Mutating a nanobody against an IS110 family transposase

The target, an IS110 family transposase from Rhodobacterales (possibly a single domain of it): MNTVSPERVIGIDVSRDWLDIHCLPGGERFRLPNAPEGHAQAVTMARRQGALVCFEATGGQEWRLWAALDAAEIVTRQLPPAQIKAFAASRGTRAKTDRIDAELIARFMVFRPDAGRSHPAGKVRGLRA

The starting nanobody (VHH): QVQLVETGGGLVQAGGSLRLSCAASGRTSRINTMAWFRQAPGTEREFVALINRGGSTDYADSVKGRFVISRDNDKNMAYLQMNSLKSEDTAIYYCGANFLVGDSPLTSRDYYLYWGQGTQVTVSS

Predicted complex (target, then binder):
């Protein structure tokens, strides 16, 4: 178990139709459909990079992606939007925009490696193992 | 699902030309980027060229000016015209495909979900 920041992070800004993706440390940016084919691509990218995948709580739009990542045993974090906004303000970017984007999500995860929560099914899976 | 099949490989003399084809079948309507990678013995699969649905292209420095990628969206085909071939171009050439992505170059093999079986290109002196 690593006790400090993950070496590779994929931040995902989830919307109804799209996944906007920011990879760290490389800074690569992508867009995928929020659909099974996009979820499969995200799983492949995360596995190949050995990356932790994170996204903000969106009230349901992230659930299918999250389930796909968890089924593939990708380490995930669902992050609280309020903490991400506070992080943005502390970096001197506050009040410029209300939007949380994929880069901000990824950088917050690096800043707060213990933030967020794991997938509920993964929690049960860990107890049974 | 998407299936990719490469054709057009073979043996060619240095300075010669070959044209590779990649046929995509299955659920192809959402493919955005098609690309060619290659792998020589003892090396990792390396980027050669890519083309997105809108026709934008990118090339590895080692093939710029010699290779031309094109695609036919209606036929779900991508082509790689390889001119002025050199012995160092000898490799298995793989076609790769992925779904739409933004403004970052898609030159890492990690960005491709689907792959063909590959076609051998051998350049003799």

The site comprised a stretch of target strand from G27 to P33, the loop residue A35, and the helical residues E37, Q41, T44, M45 and R48. Both chains are numbered sequentially, with no antibody numbering scheme. All structures came from modelling, and effects on binding were computed from those models, not measured. Each round mutated the parent sequence, meaning the best design up to that point. The starting nanobody had no reliably predicted pose on the target.

Round 1 made N98→D + Y112→S in the binder's CDR3, and the pair ranked worse than the parent sequence. It added a negative charge and removed an aromatic ring, but neither design docked convincingly, so there were no contacts to interpret.

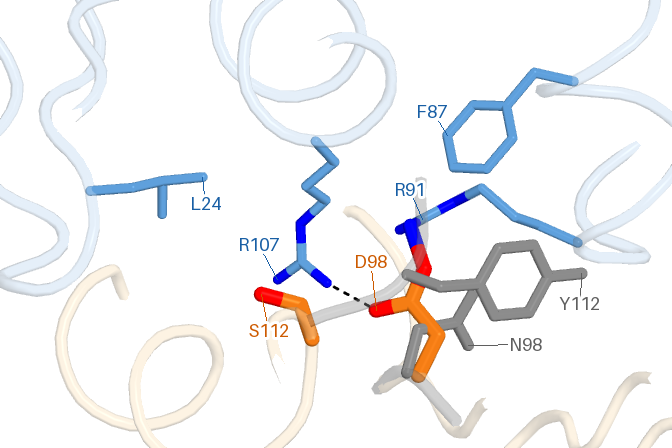
N98→D + Y112→S near target L24, F87, R91 and R107, with the old binder laid onto the new pose, old side chains in gray, new ones in orange and target residues in blue. The close-ups each come from a single predicted structure, whose polar contacts are dashed; the text goes by what most predictions agree on, which may be fewer bonds.

In round 2, F99→R lowered predicted affinity. A hydrophobic CDR3 ring became a flexible, positively charged side chain, and the placement of the binder stayed uncertain.

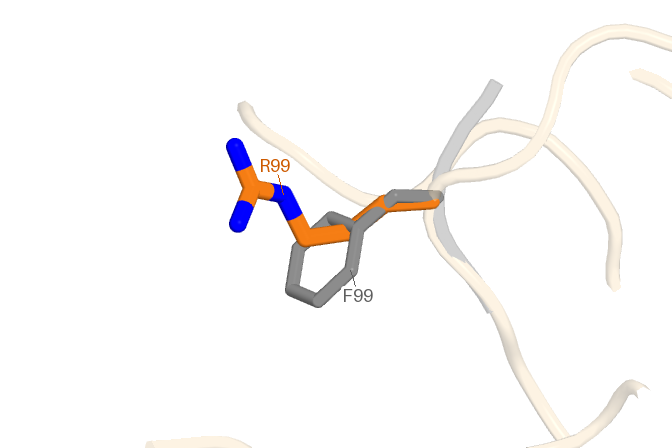
F99→R, with the old binder laid onto the new pose and no target residue near enough to draw.

Round 3 tested Y112→S alone, which scored below the parent sequence. Serine here was therefore unfavorable even without the change at binder position 98, although the models again offered no dependable interface to show why.

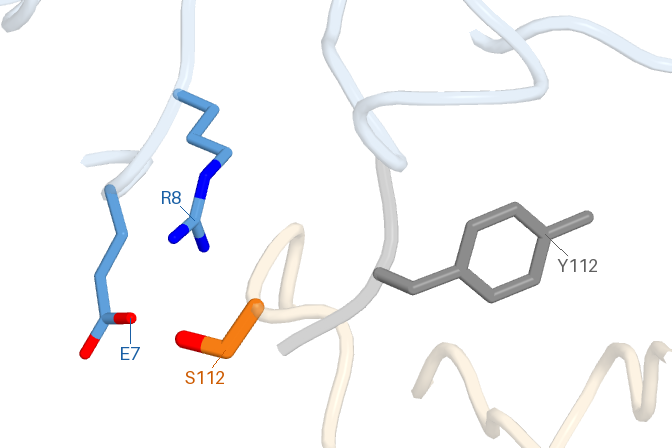
Y112→S near target E7 and R8, with the old binder laid onto the new pose.

Y112→N, in round 4, was predicted to be harmful. An amide served as no substitute for the tyrosine ring, and the pose remained unresolved.

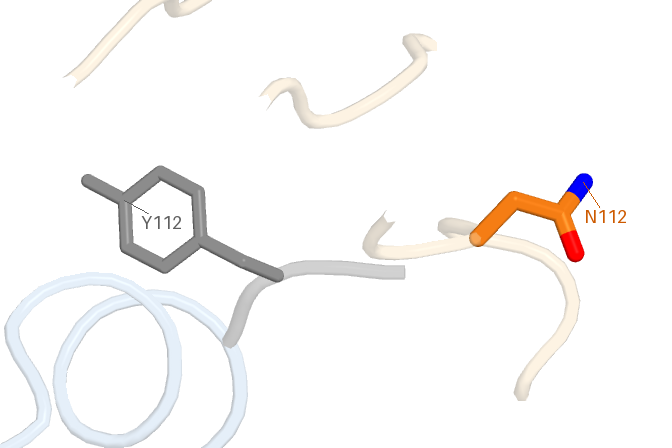
Y112→N, with the old binder laid onto the new pose and no target residue within drawing range.

Round 5 introduced G102→M, and predicted affinity decreased. Replacing glycine adds bulk and restricts the backbone, but without a settled pose neither effect could be tied to the result.

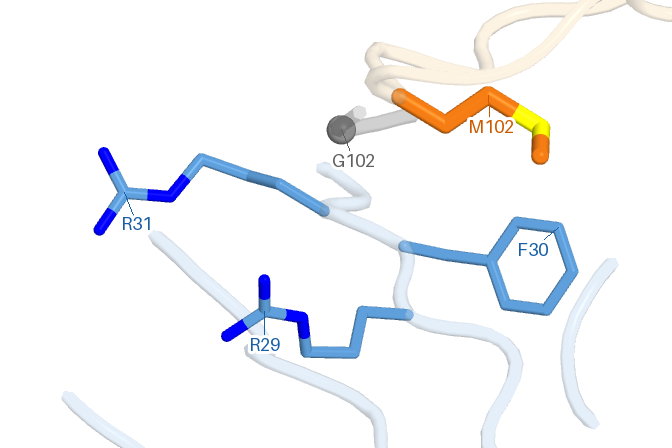
G102→M beside target R29, F30 and R31.

With S104→L in round 6, the design ranked worse. This CDR3 mutation exchanged a small hydroxyl for a branched hydrocarbon, and the binder still had no well-defined position on the target.

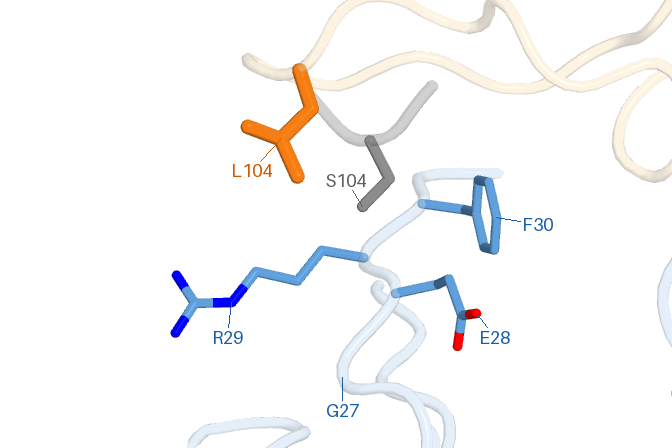
S104→L beside target G27, E28, R29 and F30.

Round 7 made V101→S, and predicted affinity increased greatly. A credible pose now appeared, with CDR3 lying along the target strand. Binder S101 formed a backbone-to-backbone hydrogen bond with target R31, and its hydroxyl also bonded to that residue's backbone. The exposed edge of a strand offers polar backbone groups that valine's side chain cannot satisfy, so a small hydroxyl probably let the loop settle against it. V101→S entered the parent sequence.

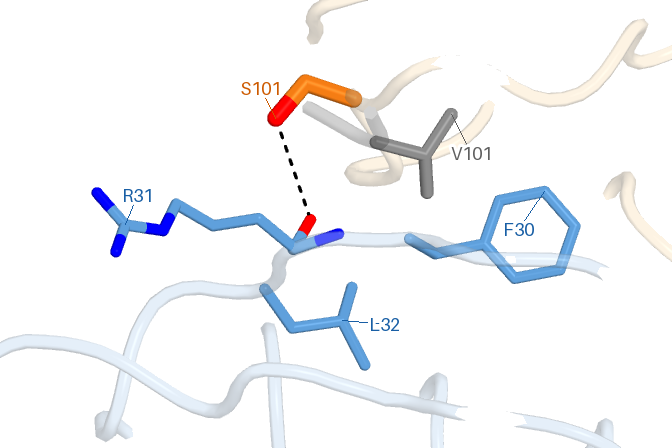
V101→S beside target F30, R31 and L32.

In round 8, Y112→Q scored far below the new parent sequence. The backbone of binder Y112 had been hydrogen bonded to target R48, whereas the variant could no longer be placed with confidence. Glutamine has the same backbone groups, so that bond alone did not explain the loss. Since serine and asparagine had also fared worse, the ring may have helped to shape the loop.

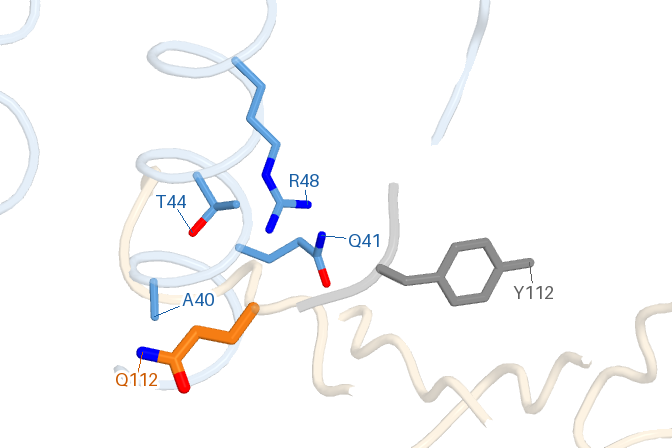
Y112→Q near target A40, Q41, T44 and R48, with the variant laid onto the earlier design's pose.

Round 9 combined I31→L + F99→Y, and the pair was predicted to be helpful. Binder position 31, in CDR1, made no persistent contact with the target as either residue. Binder Y99 did what the phenylalanine had done, resting against target E37 and bonding through its backbone to target Q41. The unchanged contacts left the gain unexplained, and neither mutation could be credited separately. Both were carried forward.

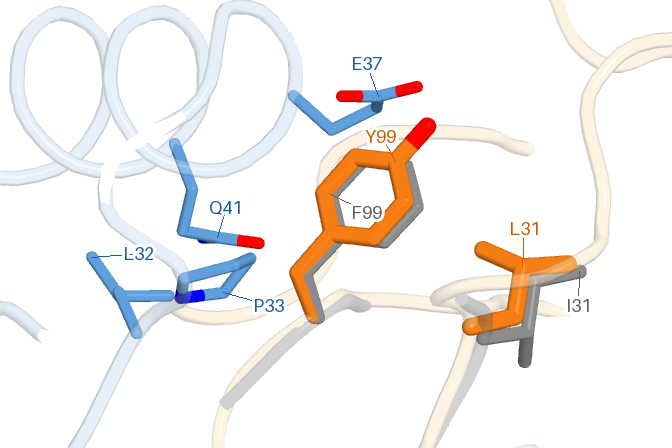
I31→L + F99→Y, with target L32, P33, E37 and Q41.

Y99→H followed in round 10 and ranked worse. Histidine preserved both the packing against target E37 and the backbone bond to target Q41. Its smaller, more polar ring may have covered this surface less well, though the contacts themselves showed no difference.

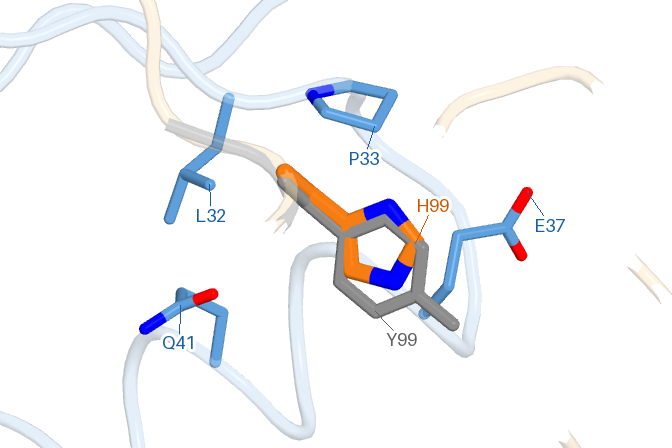
Y99→H beside target L32, P33, E37 and Q41.

Predicted affinity fell in round 11 with S104→D. Binder S104 had packed against target E28 and F30 while hydrogen bonding to the backbone of target R29. Aspartate kept that bond and the E28 contact but lost touch with F30. It also put a negative charge next to a glutamate, which plausibly added to the cost.

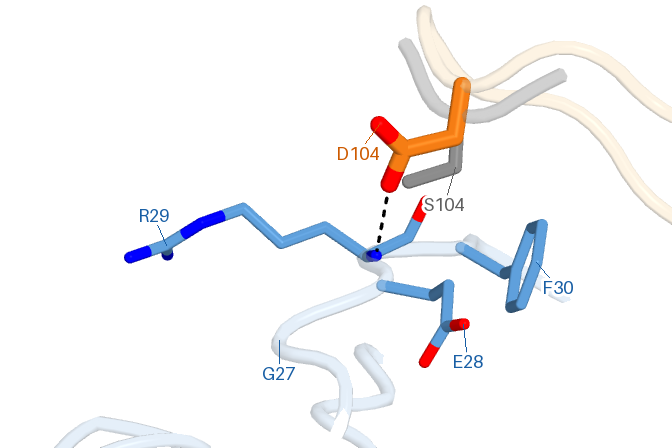
S104→D beside target G27, E28, R29 and F30.

Round 12 paired R30→G + Y99→F, which scored below the parent sequence. Binder R30, in CDR1, had lain across target P33, A35 and E37 and formed a salt bridge with E37. Glycine held none of these contacts, and the salt bridge from binder R27 to target E37 disappeared too. Phenylalanine retained the contacts of binder position 99. Losing the charge pairing was the likelier cause, although the two mutations were not separated.

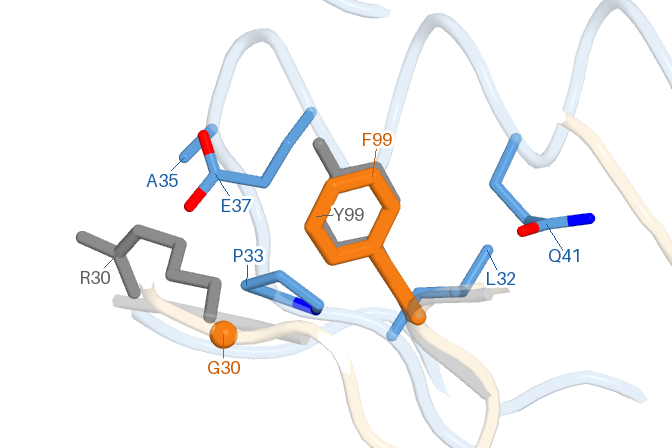
R30→G + Y99→F, with target L32, P33, A35, E37 and Q41.

In round 13, Y111→H raised predicted affinity. Like the tyrosine, binder H111 packed against target F30 and made a backbone hydrogen bond to target Q41, but it also hydrogen bonded to target E28. Histidine offers a flat surface together with a ring nitrogen that can donate to a carboxylate, a good match for neighboring aromatic and acidic residues. That new bond apparently outweighed the loss of packing between binder L113 and target A40. Y111→H joined the parent sequence.

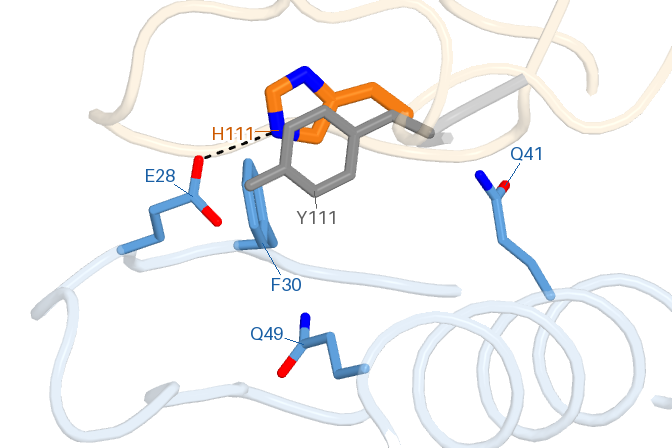
Y111→H beside target E28, F30, Q41 and Q49.

Round 14 made R30→T + P105→V, and the design ranked far worse. No trustworthy pose remained. Threonine could not reproduce the reach or charge of binder R30 at target E37. Binder P105, in CDR3, had only grazed target F30, but proline constrains the backbone and may have supported the loop's shape. Either mutation, or both, could have been responsible.

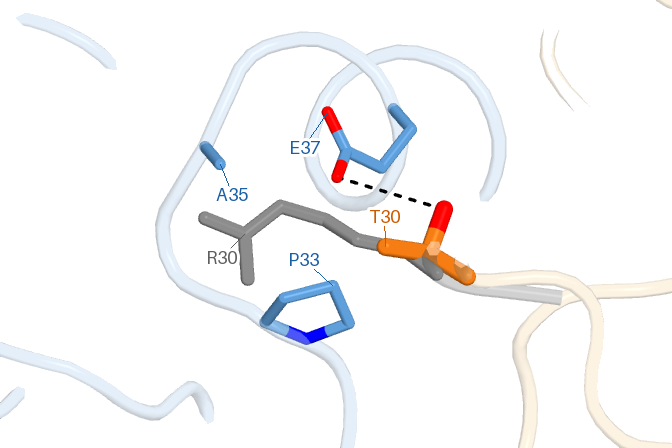
R30→T beside target P33, A35 and E37.

S104→Y, in round 15, brought a large decrease in predicted affinity. Tyrosine still packed against target E28 and F30, but the serine's side-chain and main-chain hydrogen bonds to the backbone of target R29 were gone. Neighboring binder D103 lost its backbone pairing with R29 as well, suggesting that the bulky ring pushed the loop off the strand edge. Together with the leucine and aspartate results, this pointed to a need for a small, neutral, polar residue.

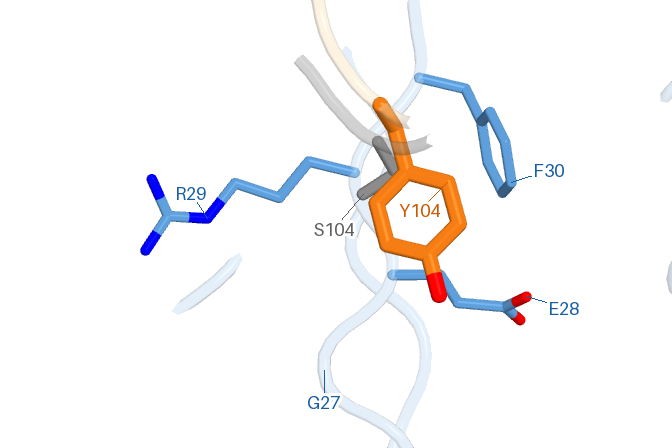
S104→Y beside target G27, E28, R29 and F30.

Round 16 tried L100→F + L106→F in CDR3, a combination predicted to be very harmful. Binder F100 kept the leucine's contacts with target F30, L32 and Q41 and also reached M45, while binder F106 still touched target F30. Elsewhere, however, binder D103 lost its backbone bond to target R29, binder S104 left target E28, and binder R30 left target A35. One or both larger rings seemed to gain local contact at the expense of the surrounding fit.

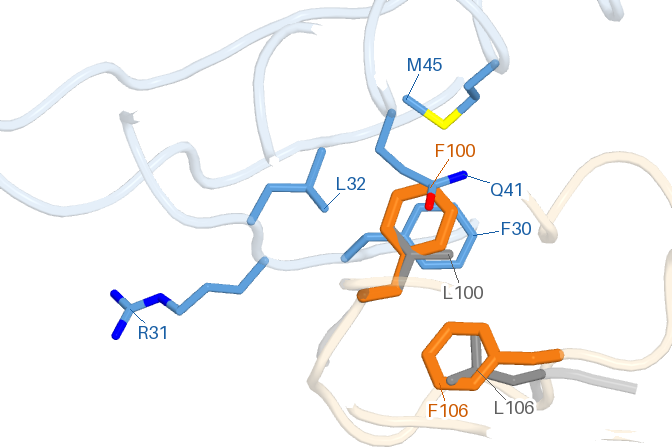
L100→F + L106→F, with target F30, R31, L32, Q41 and M45.

With Y99→F + G102→E in round 17, the design scored far below the parent sequence. It had no convincing pose. Binder G102 had only brushed target R29, F30 and R31, yet it sat between residues that paired with the strand. Phenylalanine at binder position 99 had been compatible with docking earlier, so suspicion fell on the glutamate. Methionine at binder position 102 had also been unfavorable, consistent with a need for glycine, but this round did not isolate the effect.

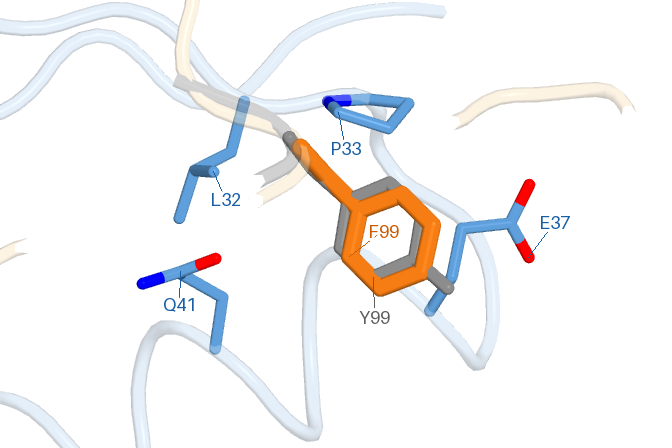
Y99→F beside target L32, P33, E37 and Q41.

Round 18 made R30→W + Y99→I, and predicted affinity dropped sharply. Binder W30 packed against target P33 and E37 but gave up the A35 contact and the salt bridge. Binder I99 kept its backbone bond and spread its packing over target L32, P33, E37 and Q41. Meanwhile, binder D103 and S104 lost their backbone pairing with target R29, binder D110 lost its backbone bond to target R48, and binder R109 came close to the like charge of R48. Binder L113 regained target A40, but the added packing apparently could not offset the polar losses. The blame could not be divided between the mutations.

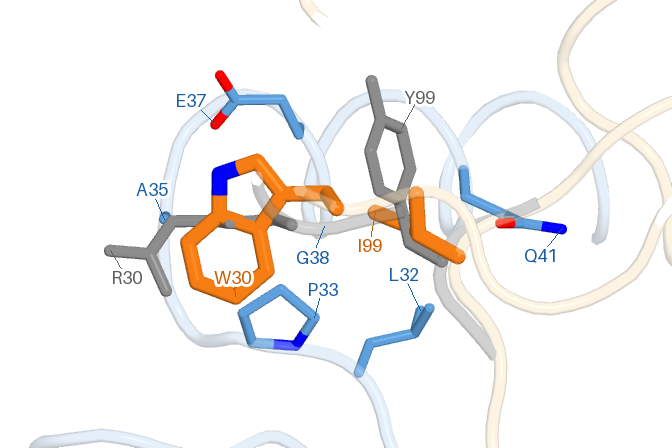
R30→W + Y99→I, with target L32, P33, A35, E37, G38 and Q41.

The best design overall was the one from round 13, carrying I31→L + F99→Y + V101→S + Y111→H. It ranked far better than the start and had a confidently predicted interface.

Its sequence: QVQLVETGGGLVQAGGSLRLSCAASGRTSRLNTMAWFRQAPGTEREFVALINRGGSTDYADSVKGRFVISRDNDKNMAYLQMNSLKSEDTAIYYCGANYLSGDSPLTSRDHYLYWGQGTQVTVSS

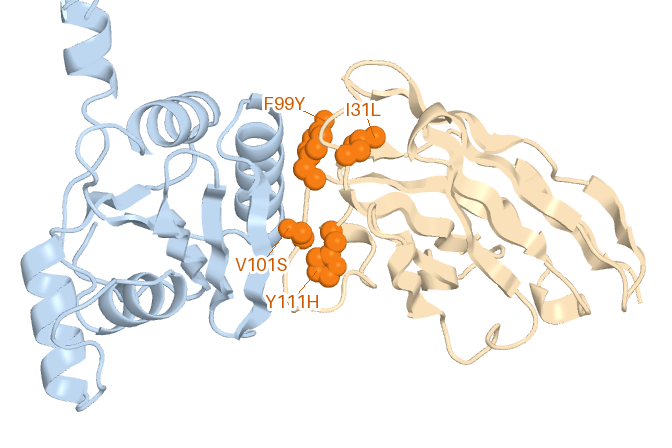
The whole final complex, with the target in pale blue, the binder in pale orange and the side chains that differ from the start as orange spheres.

For this target, the predictions favored above all a CDR3 that paired with the strand edge. Binder S101 bonded to the backbone of target R31, and binder D103 and S104 to that of target R29, with D103 adding a salt bridge to R29. Small hydroxyl side chains suited positions 101 and 104, with glycine preferred at 102. Around target F30, the models favored keeping binder L100 and L106 and placing histidine at binder position 111, where it could also bond to target E28.

Toward the helix, the favored design kept binder R30 as a positive partner for target E37, with Y99 packed against the same glutamate. The backbones of binder Y99 and H111 bonded to target Q41, those of binder D110 and Y112 bonded to target R48, and binder L113 rested on target Q41 and T44. The predictions argued against bulk or negative charge at binder position 104 and against replacing Y112 with a smaller polar residue. Less certainly, because these mutations came in pairs, they argued against removing R30 or enlarging the leucines. Extra packing was not rewarded when it came with the loss of backbone hydrogen bonds to the strand.